# A helical minibinder against an archaeal ERCC4-type nuclease

The target is an ERCC4-type nuclease from Archaea: MKLLIDHREGKVLPLIENICKDIPCEVTNLPLGDFLLTHDTTGILVERKSASDFLSSIRSNRLWDQLLRFMKTSTLLGCTLKRKLLIVHGTFDPECTAPFWSRLMGAYMEILFVYDIPIILAEDDAAFYECMRILIKREKAGKNDILPQSRWFRKHLSPDLPEMDVKRYILASLPSVGDVLARTLLNHFGSIRAVANASEKQLQRVEGVGKMKAKKIYQLFH

The starting minibinder is: RNLRKIRMFAFFVLQVFFQMARRRVSRRDRRFLRRMKRRALGAISLREFERVARELYRRFRNDPDNRFVRDAVRQLRDQMDEVRRLFRRRR

Computed backbone of the complex, before any changes:
Amino acid sequence: MKLLIDHREGKVLPLIENICKDIPCEVTNLPLGDFLLTHDTTGILVERKSASDFLSSIRSNRLWDQLLRFMKTSTLLGCTLKRKLLIVHGTFDPECTAPFWSRLMGAYMEILFVYDIPIILAEDDAAFYECMRILIKREKAGKNDILPQSRWFRKHLSPDLPEMDVKRYILASLPSVGDVLARTLLNHFGSIRAVANASEKQLQRVEGVGKMKAKKIYQLFH
Amino acid sequence: RNLRKIRMFAFFVLQVFFQMARRRVSRRDRRFLRRMKRRALGAISLREFERVARELYRRFRNDPDNRFVRDAVRQLRDQMDEVRRLFRRRR
């Protein structure tokens, strides 16, 4: 993985110097964009623009011509461009922004929905550094390429919990089994192994375990 | 449509509002804005962003002392209505 930096972005080098300790960085003449993050045969093209420059450029052909070039360019320096990003750094000044609120919001919507270019806000230098660092980390791990999937957040157990409490927690993870029924199952069968080896009929002998619960528990262990 | 892009737009709208309002309100109201910004940063759904925008609107819509913030929060409301319209077209 390598980060190419356009030679006209020299002011950014102090902001990202720690990134350049972790991956190869090269200052070069980019035909398009401010950064090209390369990984194998693919690349991520990044434009960096101040909030004031972004706001003033909305009414300029220069911005829209640049974005059109971004949208139309599929390959740069031998890399297939899989992502194109705009990072807007700094903050929007109230006096300059209030008269242009509707135009700013419309421009954001057009860039995002029509040009398919996400805009990331980085209010200060530390936020810009973190945006770049996290982008690189996630791209290295392939995490930006995975399809969305259901998330299951689970509480971590203390390693100091008594063994019986851990066994109860494990059983409470079974379908439709809560903490109370998990205790009842452990009391009846004596162990997780015994619950796992129980027949559907044996499971149904436990109060709170009906035909459907017994079938589901049995199927998970068999 | 693209629910992630609609959420990104809602967050952008709120961020610009917070940046504009921060230096134009009283110290008491800056505490309120910081609390609302924290809620927006922790939000995981479009409905949470809409709730934050509605509380901002309720707080500032009739502020007798600050026309700038009154006008800004009306624009925020209008943009969140656009967000809701985009979400409904998805359905």

All structures and binding outcomes here are computed predictions, and none comes from an experiment.

## The binding face of helices 1 and 4

The first design applies Arg4Tyr/Met8Gln/Phe68Leu/Gln75Tyr to the starting binder, the initial template, and computed binding goes down sharply. In the template, Met8 of helix 1 lies against target Leu112 and Pro118. On helix 4, Phe68 covers target Pro94 and Ala98, and Gln75 meets Trp101. The mutant has no reliable modelled pose, so lost nonpolar packing is only a possible cause.

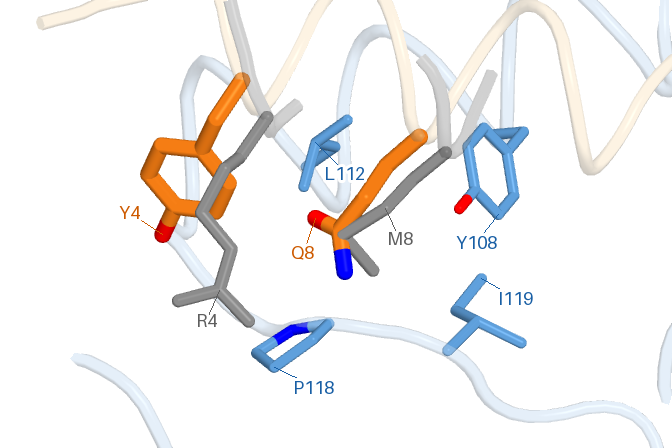
Met8Gln and Arg4Tyr near target Tyr108, Leu112 and Pro118, with old side chains in gray, new ones in orange and target residues in blue. Only one of the repeated predictions is pictured each time, with dashes for its possible hydrogen bonds; some don't hold up in repeat predictions, and the text doesn't count them.

Asn2Asp/Arg23Gln/Ala72Ile is predicted to improve binding. All three positions previously lacked a steady partner. In helix 1, Asp2 now rests on target Phe113, while Gln23 packs against target Pro94 and hydrogen-bonds to the backbone of Phe92, a good use of an amide beside a loop. In helix 4, Ile72 reaches target Trp101. Any of these may contribute, and the design becomes the template.

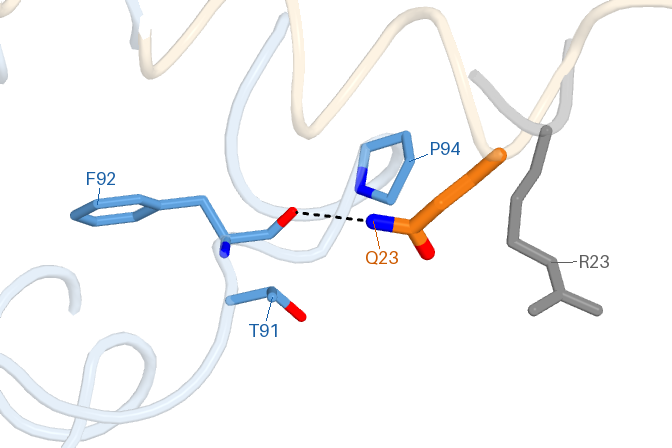
Arg23Gln beside target Thr91, Phe92 and Pro94.

With Phe12Asp/Gln15Leu/Met20Ile/Arg24Ile, all in helix 1, predicted affinity is much lower. Phe12 had filled a hydrophobic patch formed by target Phe92, Leu104, Met105, Tyr108 and Leu121. Asp12 retains only Tyr108, with a hydrogen bond that probably cannot repay placing a charge there. Leu15 merely grazes target Leu121, Ile20 trades Ala98 for Phe92, and Ile24 stays on Pro94.

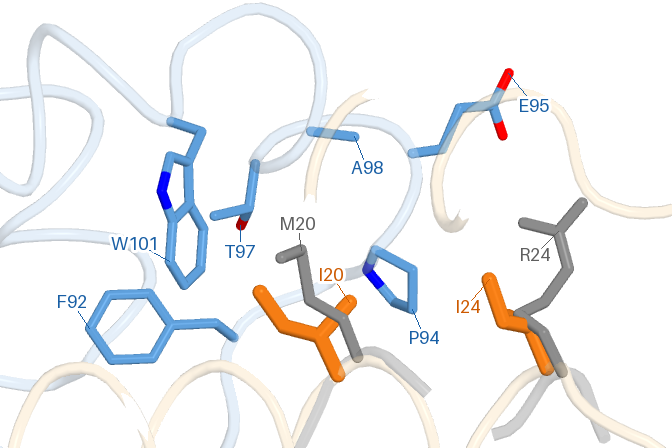
Met20Ile and Arg24Ile with target Phe92, Pro94, Glu95, Thr97, Ala98 and Trp101.

Computed binding also goes down steeply for Ile6Arg/Phe9Met/Lys37Phe/Phe68Ile. Replacing Lys37 in helix 2 removes a salt bridge to target Glu123, and neither Phe37 nor Arg6 finds a lasting partner. Met9 keeps target Tyr108 and Met109 but not Met105, while Ile68 shifts from Ala98 toward Glu95. The missing charge pair is one plausible cost among several.

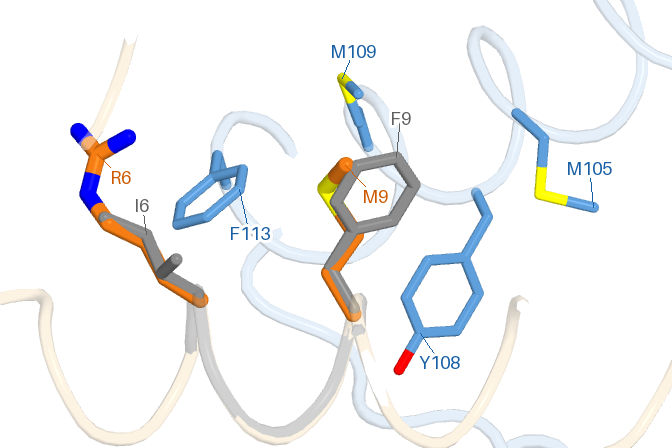
Phe9Met and Ile6Arg near target Met105, Tyr108, Met109 and Phe113.

## Helix 1 along target Trp101 and Tyr108

The single mutation Phe17Ala is predicted to impair binding severely. Phe17 packs against the indole of target Trp101, which alanine can scarcely reach. Binder Val13 picks up that ring, but Val16 loses target Leu104 and Met105, and Lys5 loses its hydrogen bond to the Leu112 backbone. The large side chain therefore seems to help seat the whole helix.

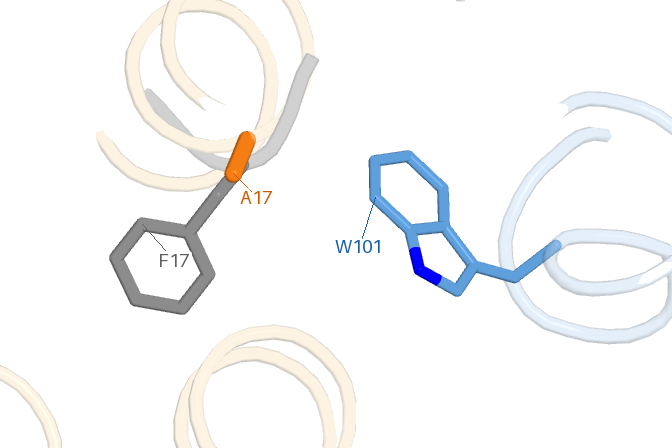
Phe17Ala next to target Trp101.

Predicted affinity is lower for Asp2Met/Arg4Lys/Met8Ile/Arg22Gln. Met2 and Lys4 engage the target much as their predecessors did. Ile8 still touches target Leu112, but the backbone hydrogen bond from position 8 to Tyr108 disappears, and neutral Gln22 gives up the salt bridge from Arg22 to target Glu123. These polar losses could explain the decline.

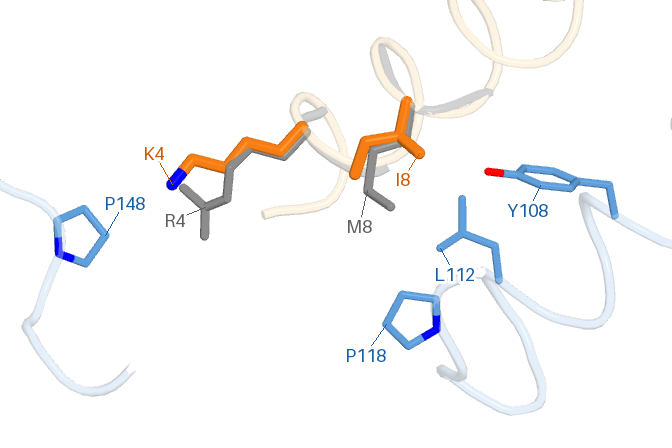
Met8Ile and Arg4Lys with target Tyr108, Leu112, Pro118 and Pro148.

When Phe12Leu is made alone, computed binding goes down. Leucine keeps target Tyr108 and Leu121 and adds Ile119, but no longer reaches Phe92, Leu104 or Met105. Hydrophobic character is apparently not enough, and the breadth of the phenyl ring likely matters for spanning this patch.

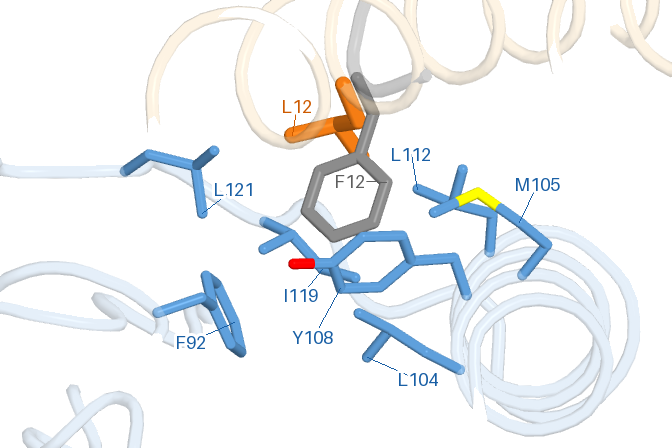
Phe12Leu among target Phe92, Leu104, Met105, Tyr108, Leu112, Ile119 and Leu121.

Phe9Val, one helical turn away, makes computed binding go up. Valine holds on to target Tyr108 and Met109 but releases Met105, as do binder Phe12 and Val16, while Glu82 of helix 4 gains it. The contacts do not readily explain the gain, although a compact side chain may fit more comfortably here. Val9 is carried into the template.

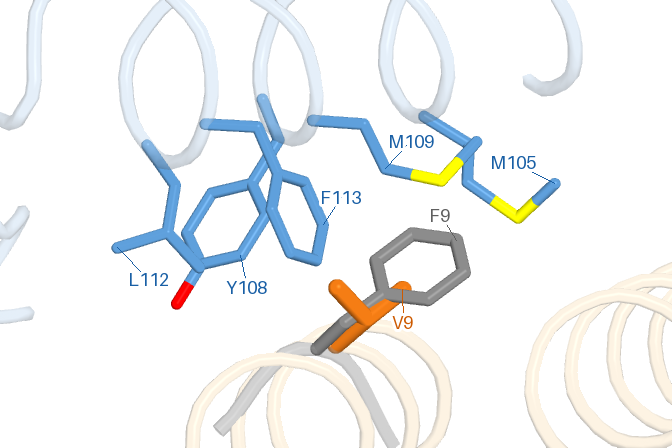
Phe9Val with target Met105, Tyr108, Met109, Leu112 and Phe113.

## The polar edges and hydrophobic center

Gln19Leu/Arg24Gln/Ile72Gly gives a far lower predicted affinity. Gln19 had hydrogen-bonded to target Glu123 and the Phe92 backbone, whereas leucine can only pack nearby. Gln24 lacks the charge to pair with target Glu95, and binder Gln23 also loses its hold on Phe92 and Pro94. Ile72 was making only light contact, so the dismantled polar network is the likelier cause.

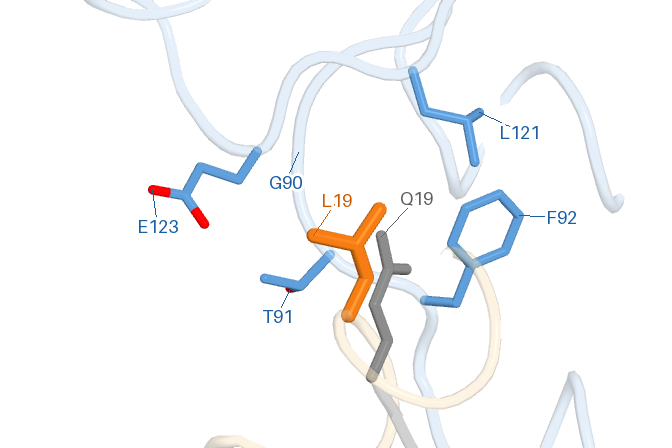
Gln19Leu beside target Gly90, Thr91, Phe92, Leu121 and Glu123.

Lys5Gly/Phe12Tyr/Arg24Asn/Gln79Arg is predicted to impair binding greatly, and the complex cannot be modelled with confidence. The mutations remove the side chains that form salt bridges from Lys5 to target Asp116 and from Arg24 to target Glu95. They also add a hydroxyl at the hydrophobic center and a charge where Gln79 met target Met105. Their separate effects are unknown.

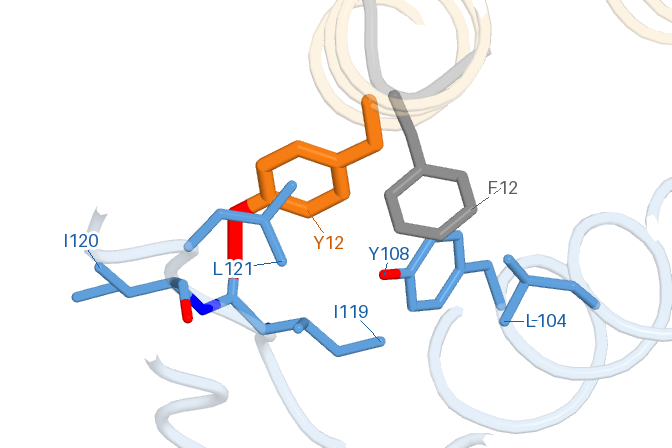
Phe12Tyr with target Leu104, Tyr108, Ile119, Ile120 and Leu121.

For Arg4Lys/Phe17Leu/Ile72Val, computed binding goes down a long way. No dependable pose emerges, although each substitution looks conservative. Arg4 only brushed target Pro148, but Phe17 and, more lightly, Ile72 both met target Trp101. Shrinking them together may leave that ring poorly covered, in keeping with Phe17Ala.

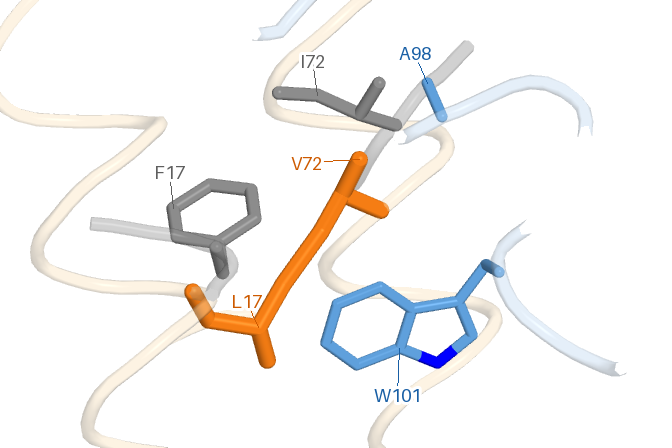
Ile72Val and Phe17Leu near target Ala98 and Trp101.

Predicted affinity is again much lower with Val9Ala/Phe12Asn/Glu82Trp, whose placement on the target is uncertain. Val9 and Phe12 both packed against target Tyr108, and their replacements offer far less nonpolar surface. Trp82 puts a bulky ring where glutamate touched target Met105. Losing Phe12 is a reasonable suspect, though it is not tested separately here.

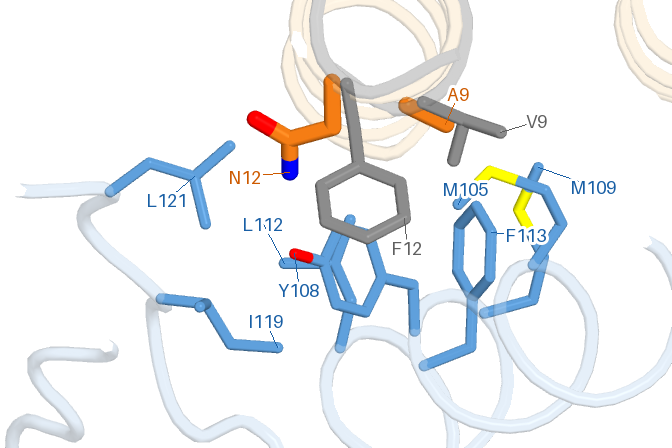
Phe12Asn and Val9Ala with target Met105, Tyr108, Met109, Leu112, Phe113, Ile119 and Leu121.

Ile6Met/Val9Met/Arg24Ser is predicted to impair binding markedly. Packing actually broadens: Met6 settles on target Phe113, and Met9 adds Met105 and Phe113 to the partners of valine. Ser24, however, loses the salt bridge to target Glu95 and hardly reaches Pro94. Either that loss or crowding at position 9 may outweigh the extra contact.

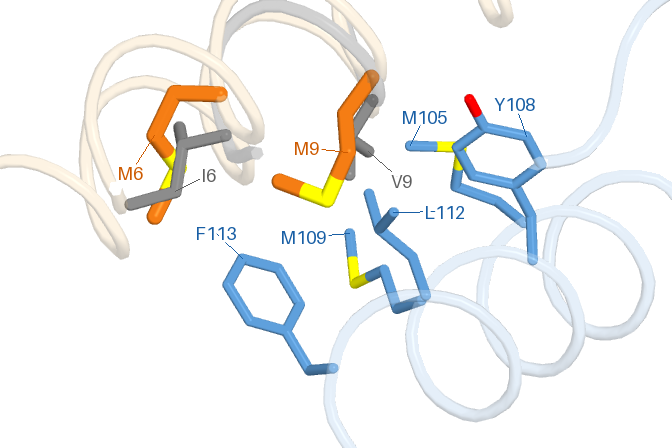
Val9Met and Ile6Met against target Met105, Tyr108, Met109, Leu112 and Phe113.

## Where helices 1 and 4 meet target Trp101 and Met105

With Val13Ala/Met36Gln/Gln75Leu/Arg85Glu, predicted affinity is higher. Ala13 touches target Trp101 as well as Met105, and binder Phe12 and Val16 regain Met105, suggesting that the smaller residue lets helix 1 sit closer. Leu75 gives up a hydrogen bond to the target Ala98 backbone but offers Trp101 a nonpolar surface, while Phe17 loses contact with that ring. Positions 36 and 85 have no steady target partners. All four mutations enter the template, with the credit undivided.

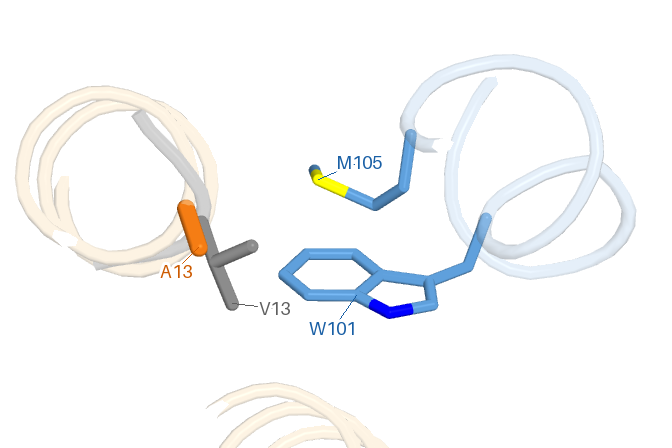
Val13Ala beside target Trp101 and Met105.

Leu75Phe alone sends computed binding far down. Phenylalanine still packs on target Trp101, but helix 1 changes its footing: Lys5 loses its hydrogen bond to the target Leu112 backbone, Ile6 leaves Phe113 and Gln15 leaves Leu121. The rigid ring may act as a wedge that tilts the binder.

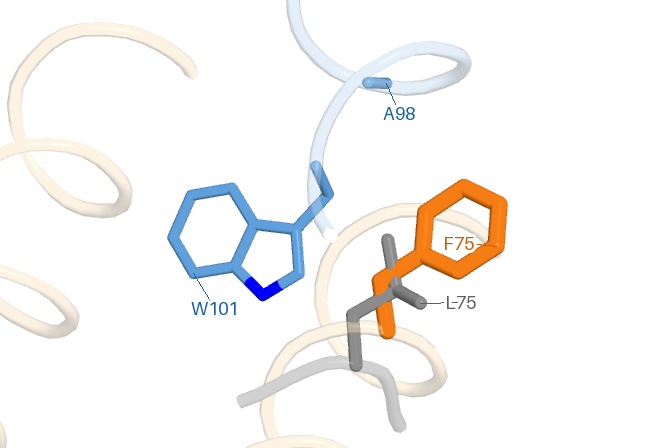
Leu75Phe with target Ala98 and Trp101.

Lys5Trp/Phe12Trp/Ala13Ile/Leu75Ile is predicted to impair binding heavily, and yields no trustworthy pose. Tryptophan cannot reproduce the salt bridge from Lys5 to target Asp116. Trp12 and Ile13 add bulk over target Met105, and Ile75 changes the shape facing Trp101. Overcrowding is plausible but unconfirmed.

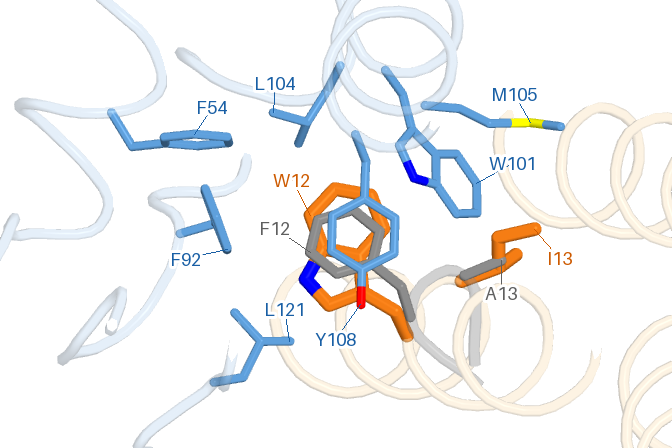
Phe12Trp and Ala13Ile near target Phe54, Phe92, Trp101, Leu104, Met105, Tyr108 and Leu121.

Arg4Gln/Phe12Trp/Gln23Arg/Gln79Met leaves predicted affinity far lower. Trp12 stays in the central patch, exchanging target Leu104 for Phe92, and Met79 adds target Met109. Position 4 remains unengaged. Arg23 loses both the Phe92 backbone hydrogen bond and the Pro94 contact, and binder Arg24 also leaves Pro94. A loosened edge, an oversized central ring or both could be responsible.

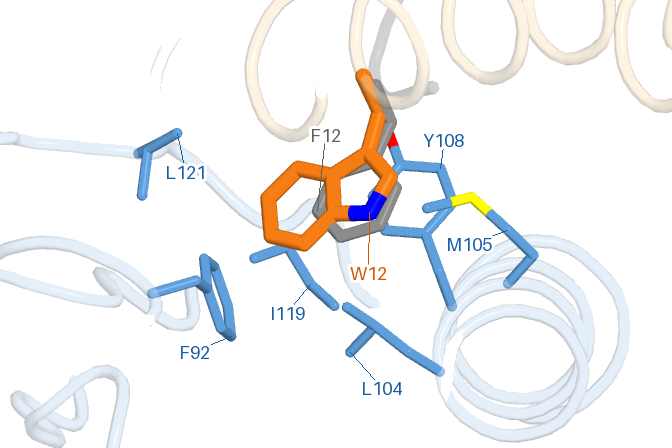
Phe12Trp among target Phe92, Leu104, Met105, Tyr108, Ile119 and Leu121.

Computed binding goes down with Lys5Arg/Ala13Val/Gln79Lys. Arg5 preserves the salt bridge to target Asp116 but not the hydrogen bond to the Leu112 backbone, while Lys79 gains a hydrogen bond to target Ser102. With valine back at position 13, binder Phe12 and Val16 again lose Met105, consistent with a spacing role for this position. The template is unchanged.

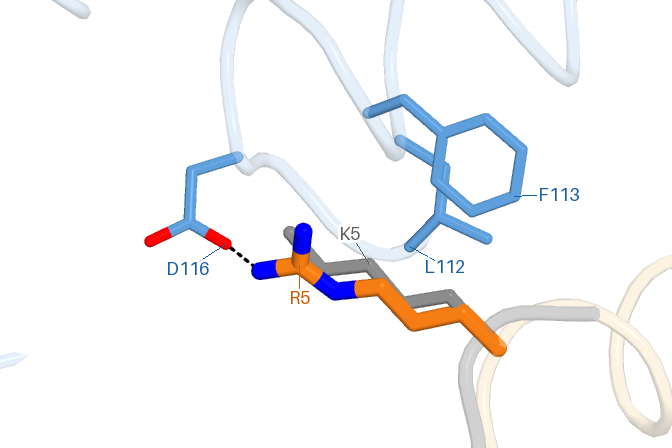
Lys5Arg beside target Leu112, Phe113 and Asp116.

## The interface as a whole

The best design carries Asn2Asp/Phe9Val/Val13Ala/Arg23Gln/Met36Gln/Ala72Ile/Gln75Leu/Arg85Glu. Its predicted affinity is much higher than that of the starting binder, and its interface is modelled with confidence.

Its sequence is: RDLRKIRMVAFFALQVFFQMARQRVSRRDRRFLRRQKRRALGAISLREFERVARELYRRFRNDPDNRFVRDIVRLLRDQMDEVRELFRRRR

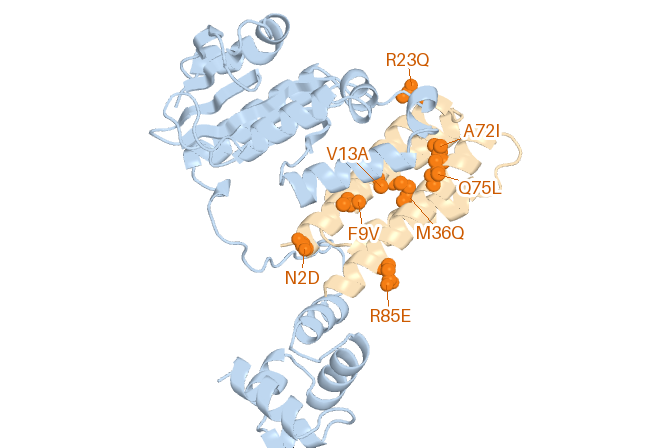
The whole final complex, with the target in pale blue, the binder in pale orange and side chains that differ from the start as orange spheres.

The predictions favor a hydrophobic stripe on binder helix 1, laid across target Trp101, Leu104, Met105, Tyr108 and Met109. Phe12 is its center, and no design that replaces it keeps pace. Val16 and Met20 continue the stripe. Valine is preferred to phenylalanine at position 9, and alanine at 13 belongs to the best combination. Phe17 appears worth keeping, although its direct contact with Trp101 is absent from the final model. On helix 4, leucine suits position 75 better than phenylalanine, and Phe68 covers target Pro94 and Ala98.

At the edges, the predictions favor polar side chains with specific partners: Lys5 for target Asp116 and the Leu112 backbone, Gln19 and Gln23 for the Phe92 backbone, Arg22 and Lys37 for Glu123, and Arg24 for Glu95. This evidence comes from combined mutations and is less certain for any one residue. The changes to avoid are polar or smaller residues at position 12, truncation at 17, an aromatic ring at 75, and giving up edge salt bridges and hydrogen bonds for extra hydrophobic contact.